The target is a Rap1a immunity protein domain-containing protein from Pseudomonadota.

Target sequence: MKQVIGAATGLLISCSLVIAQEPPPHPILTKEQFLSYSAGAIVAGMYCEKLELNGDFFAGYEYGTGISPSLDPYFRSEMKRLEKEAKGDLKSYCSLARLMFYKANKPKPLVAPLLIDKP

Starting binder: SKKDKILNELIPLIQEFFAEANALQYALASGSESVEELQKRLKKVKKTFKKVVKKYPESGSKASFVLEAVKAYVEQLQAQVDAEVAAAAQ

Modelled complex:
Amino acid sequence: MKQVIGAATGLLISCSLVIAQEPPPHPILTKEQFLSYSAGAIVAGMYCEKLELNGDFFAGYEYGTGISPSLDPYFRSEMKRLEKEAKGDLKSYCSLARLMFYKANKPKPLVAPLLIDKP
Amino acid sequence: SKKDKILNELIPLIQEFFAEANALQYALASGSESVEELQKRLKKVKKTFKKVVKKYPESGSKASFVLEAVKAYVEQLQAQVDAEVAAAAQ
């Protein structure tokens, strides 16, 4: 059993490496960029029709980076700023947030798949 | 409306920018291109960036996180290309 698991683990690692050689990745994000984009996507999920935050991607990114947006003062200030922008021009806000974050965009969202369809 | 026109013209410019910027980022990560080739790509990125900034009004008017994202990405790519230039000049 352990030897079979070890072999399967090795194959999975190899498959991951092959997948990593696919087309160019999304932009590399700084901490501040991730905090601002997360705020942008959350606000879009609050106010834009048929959109909600991609919780799985968000949680996976938090785990992989160790960044916790809810505890960060910059994230909180970005939430306030972006909510004001969304209320000021919701149509433009939602169109641009969808462009940046909507998972089902083709070929892919411009930044990260932080938004998905609301069931 | 005037806002709808600006948005419809802005979106393809943003898409063009990210296509060029992502290509440069990939070239940097792969290590497969010369400093001269990287500088050429950065020039294209800056050209598309200028189109976005010219069409996009002042930061903070509409979904300003988009303009901030574009600006920050250019700054990041500039710094990475500068590092490659410095390494080659040793």

Every structure and binding effect we discuss is predicted by computation, and none is measured.

## Step 1: Q15F

We begin in the binder's first helix with Q15F, which is predicted to bind far worse. The glutamine lies against target L99, so a hydrophobic replacement sounds reasonable. With phenylalanine, however, the binder cannot be placed reliably. Perhaps the rigid ring does not fit where a flexible chain does.

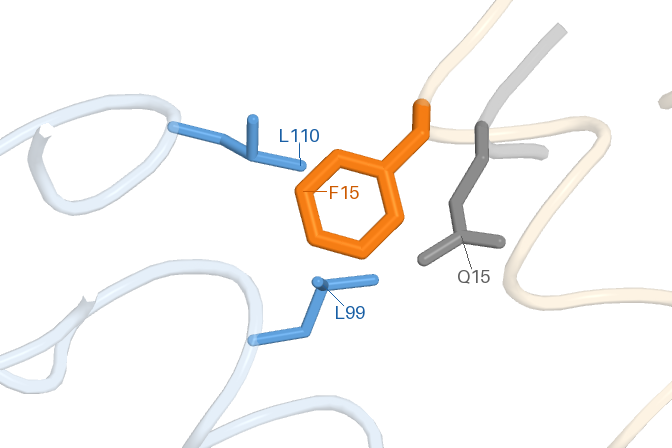
Q15F beside target L99 and L110, with the old side chain in gray, the new one in orange and target residues in blue. These views use one predicted model apiece and draw its polar contacts as dashes; a bond that most other predictions lack is treated as absent in the text.

## Step 2: I11Y/Q15D

I11Y/Q15D, in the same helix, is strongly disfavored by the calculation. Both original residues touch target L99, and the variant has no dependable binding geometry. A bulky ring or a negative charge could each be unwelcome beside that leucine, but we cannot separate them. The starting design remains our baseline.

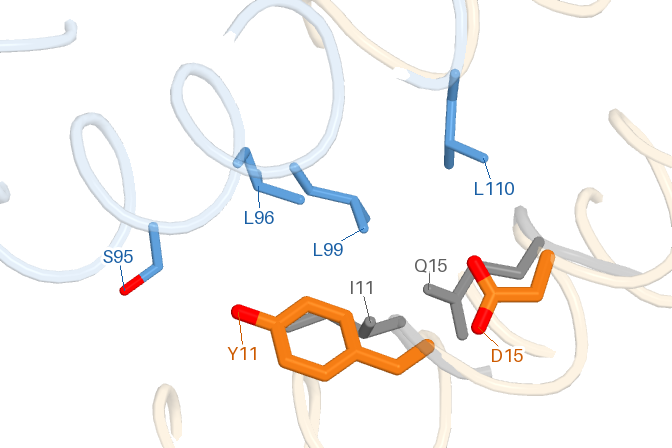
I11Y/Q15D with target S95, L96, L99 and L110.

## Step 3: A72S

In helix 3, A72S is predicted to bind better. Alanine simply rests against target Q33, whereas serine hydrogen-bonds to it, a plausible source of the gain. Elsewhere, binder F65 trades target L82 for Y37, and binder Q25 leaves target I28. We carry A72S forward.

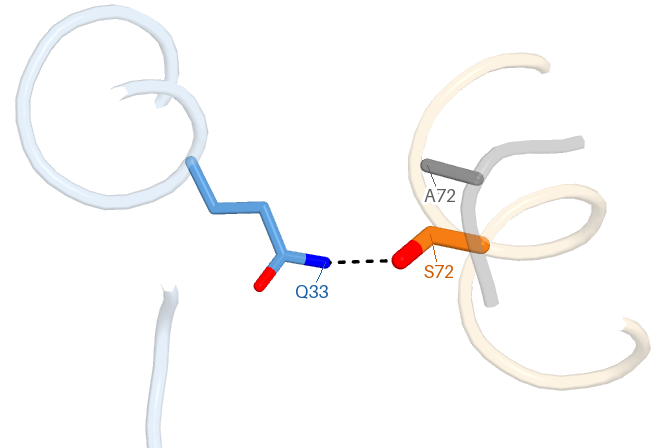
A72S beside target Q33.

## Step 4: N22D/S61A

The calculation strongly favors N22D/S61A. In helix 1, the asparagine's contact with target P25 gives way to a salt bridge between aspartate and target K108. In the loop before helix 3, serine's hydrogen bond to target S92 disappears, leaving alanine to graze D89, S92 and L96. Binder Y73 also loses target P27.

The new charge pair is a tempting explanation, though neither substitution is tested alone. Both join the baseline.

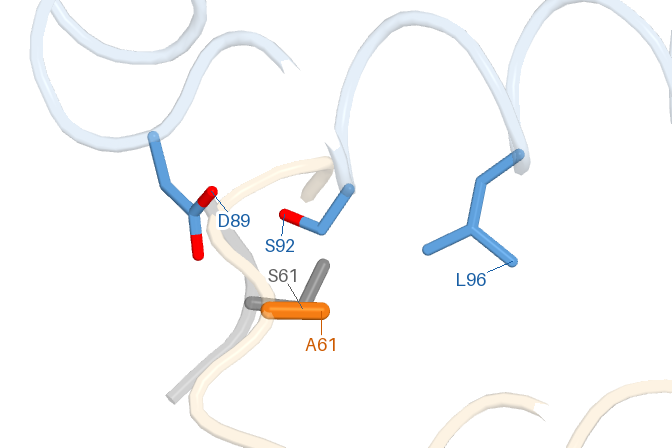
S61A with target D89, S92 and L96.

## Step 5: G60K/A61N

With G60K/A61N in that loop, predicted binding is much worse. Glycine only skims target D89, and lysine, despite its complementary charge, finds no lasting partner. Asparagine exchanges alanine's light contacts for a faint one with target E85. The binder shifts, and among several contact changes its K62 loses target E85. The loop may need small residues to sit as it does in the baseline.

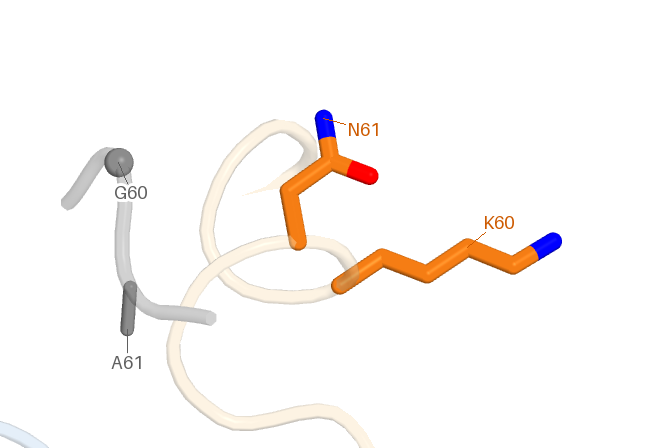
G60K/A61N, with the old binder superimposed on the new pose and no target residue near enough to draw.

## Step 6: I14W/A63I

I14W/A63I is heavily disfavored by the calculation. In the baseline, I14 in helix 1 meets target L99, and A63 in the loop nestles against target Y93 and L96. The variant yields no trustworthy placement. Both side chains grow, so crowding at either site is a reasonable guess.

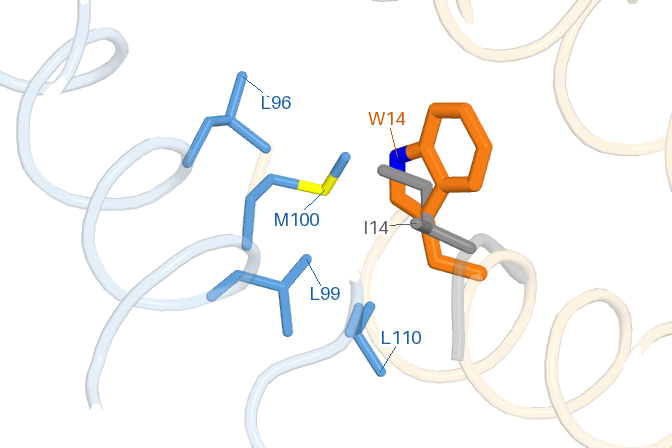
I14W overlaid on the earlier design's pose, with target L96, L99, M100 and L110.

## Step 7: E9Q

E9Q leaves predicted binding essentially unchanged. Neither glutamate nor glutamine at this helix 1 position keeps contact with the target, so the charge probably matters little to the interface. We retain E9.

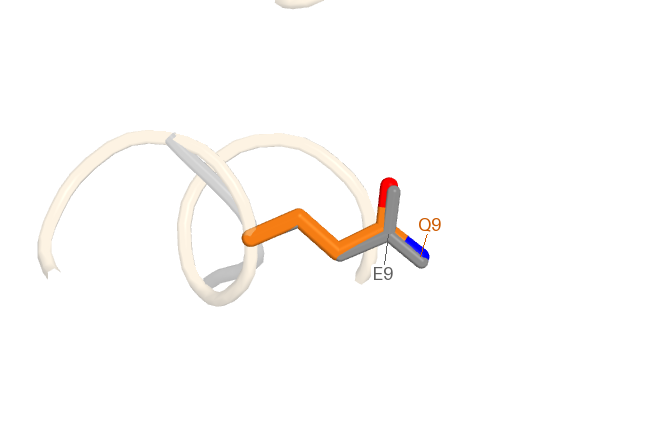
E9Q, with the old binder superimposed on the new pose and no target residue within drawing range.

## Step 8: A61M/S64T

A61M/S64T is predicted to bind far worse. Methionine makes fuller contact with target S92 and L96 than alanine does. But S64, early in helix 3, hydrogen-bonds to target R81 and E85, with a backbone bond to E85 as well, and threonine keeps only the bond to R81. The binder moves, and its A63 loses target L96. These losses may outweigh the extra packing.

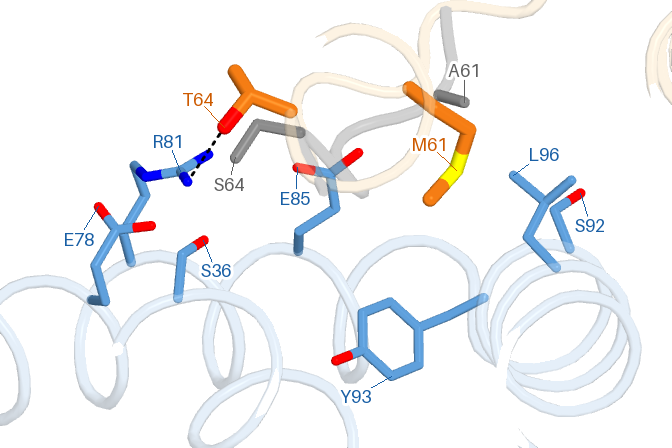
A61M/S64T, with the old binder superimposed on the new pose, near target residues including R81, E85, S92 and L96.

## Step 9: A69Q

The calculation strongly disfavors A69Q in helix 3. Alanine lightly brushes target Y37, M100 and V111, while glutamine presses against Y37 and hydrogen-bonds to it. Now consider the neighbors: binder F65 loses target Y37 and L96 while gaining L82, and binder V66 also loses L96. The new bond seems to come at the expense of hydrophobic packing.

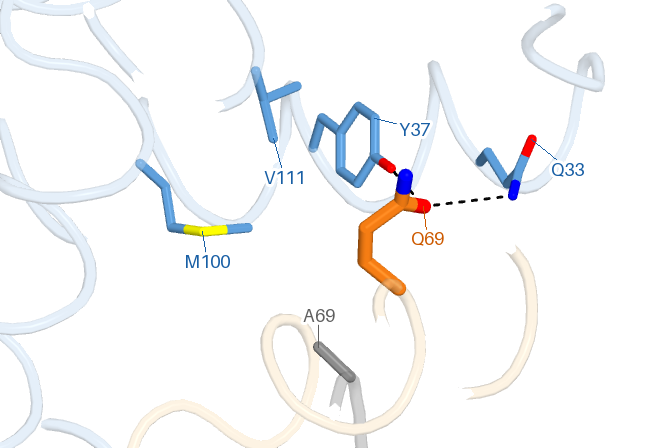
A69Q with target Q33, Y37, M100 and V111.

## Step 10: K62R/E68D

K62R/E68D is predicted to bind about as well as the baseline. In the loop, arginine leans on target E85 just as lysine does. In helix 3, E68 forms a salt bridge with target R81 but also sits near the negative target E78, and the shorter aspartate only grazes target Y37 and R81. Losing attraction and repulsion together may balance out. Neither substitution is kept.

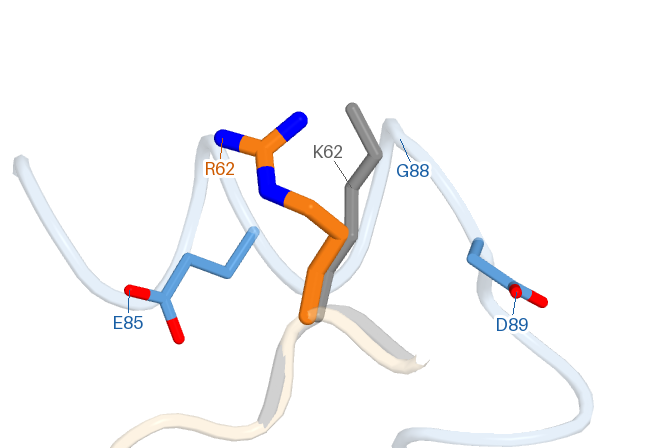
K62R with target E85, G88 and D89.

## Step 11: S64T

On its own, S64T is strongly disfavored by the calculation. This time threonine preserves the hydrogen bonds to target E85 and loses the one to R81. Next door, binder F65 gives up target M100 and picks up L82. Neither threonine variant holds both of serine's partners, suggesting that the added methyl group disturbs a close fit.

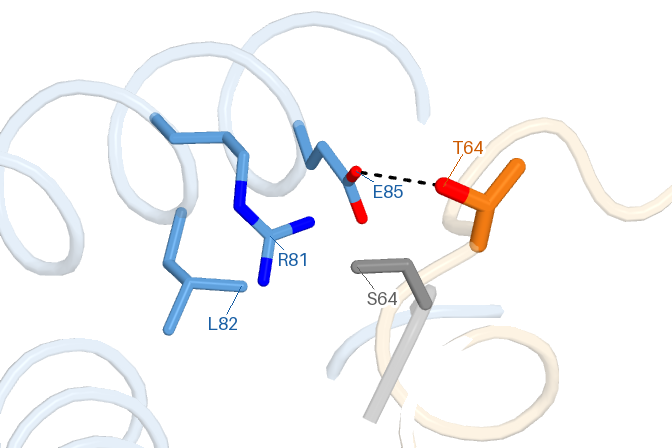
S64T with target R81, L82 and E85.

## Step 12: I14V

The calculation is indifferent to I14V in helix 1. Valine is one carbon smaller but still reaches target L99, so a similar branched hydrophobic side chain appears sufficient. The baseline keeps isoleucine.

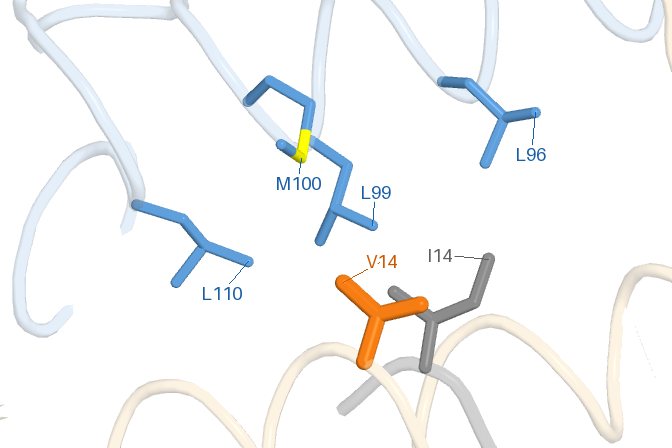
I14V with target L96, L99, M100 and L110.

## Step 13: L7M/S72A

L7M/S72A is predicted to bind worse. In helix 1, leucine touches target S92 and L96, whereas methionine retains only S92. Returning binder position 72 to alanine removes the hydrogen bond to target Q33, and binder F65 swaps target Y37 back for L82. That mirrors step 3, although methionine may share the cost.

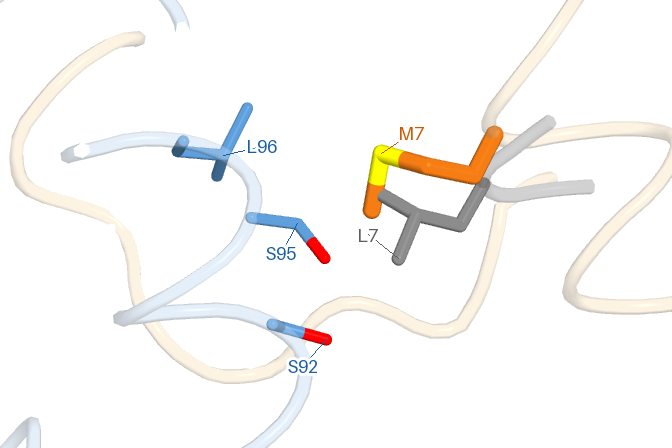
L7M with target S92, S95 and L96.

## Step 14: Y56R/V66Y

The calculation disfavors Y56R/V66Y. In helix 2, Y56 has a glancing contact with target L96, while arginine has no consistent partner. In helix 3, tyrosine keeps valine's contacts with target L96 and M100. Binder L7 gains target S95, but binder S64 loses a hydrogen bond to target E85. That loss may explain the decline, and either substitution could cause it.

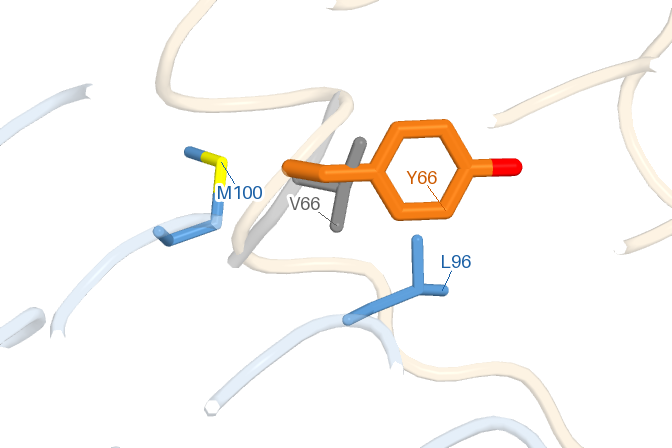
V66Y beside target L96 and M100, with the old binder superimposed on the new pose.

## Step 15: I11L/I14M

Predicted binding is far worse with I11L/I14M in helix 1. Both isoleucines meet target L99. Leucine stays there, methionine turns to target L110 instead, and binder F65 gains target L82. Side-chain shape around L99 may matter, but these modest changes do not readily explain so large a drop.

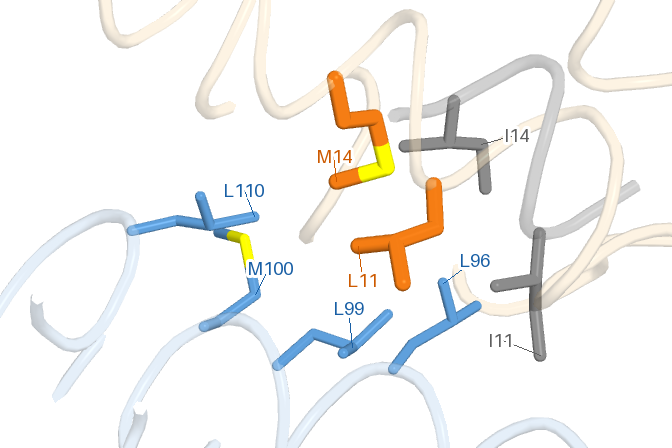
I11L/I14M with target L96, L99, M100 and L110.

## Step 16: E68M

E68M in helix 3 makes no appreciable difference to predicted binding. Methionine lies against target S36 and Y37, giving up both the salt bridge to target R81 and the repulsion from E78. As in step 10, the effects may cancel, and we retain glutamate.

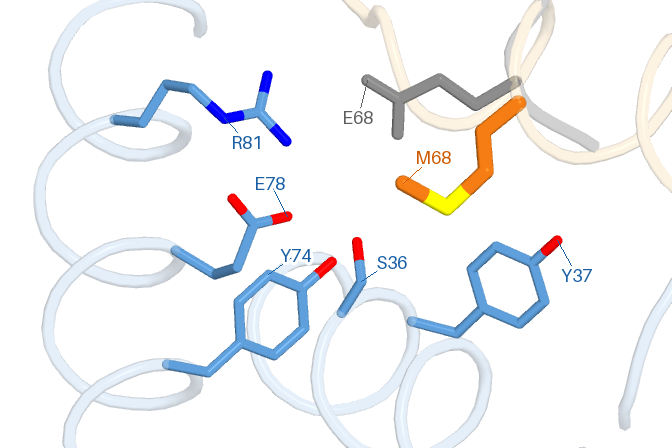
E68M with target S36, Y37, Y74, E78 and R81.

## What this target wants

The best design carries N22D/S61A/A72S and is predicted to bind far better than the start, with a confidently modelled interface.

Final binder: SKKDKILNELIPLIQEFFAEADALQYALASGSESVEELQKRLKKVKKTFKKVVKKYPESGAKASFVLEAVKSYVEQLQAQVDAEVAAAAQ

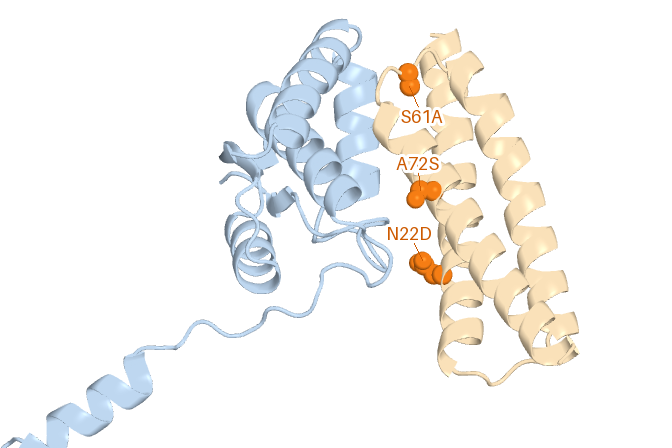
The whole final complex, with the target pale blue, the binder pale orange and the N22D/S61A/A72S side chains as orange spheres.

The predictions favor a closely fitted hydrophobic center. From binder helix 1, L7 covers target S92 and L96, while I11, I14 and Q15 gather around target L99, and F18 meets target M100, L110 and V111. Binder A63, F65 and V66 together cover target Y93, L96 and M100, with the aromatic F65 also reaching Y37, A97 and F101.

Around that center, they favor well-placed polar groups: serine at binder position 64 to bridge target R81 and E85, and serine at 72 for target Q33. Binder aspartates 4 and 22 pair with target K91 and K108, though D4 is never varied and the benefit of D22 is seen only together with A61. Binder positions 9, 62 and 68 tolerate the substitutions tried, and 14 accepts valine.

The calculation argues against threonine at binder position 64, phenylalanine at 15 and glutamine at 69. On the less direct evidence of paired substitutions, it also discourages enlarging 60, 61, 63 or 66, and putting aromatic or longer-reaching side chains at 11 and 14. Above all, it favors new contacts that leave the central packing and the hydrogen bonds of S64 in place.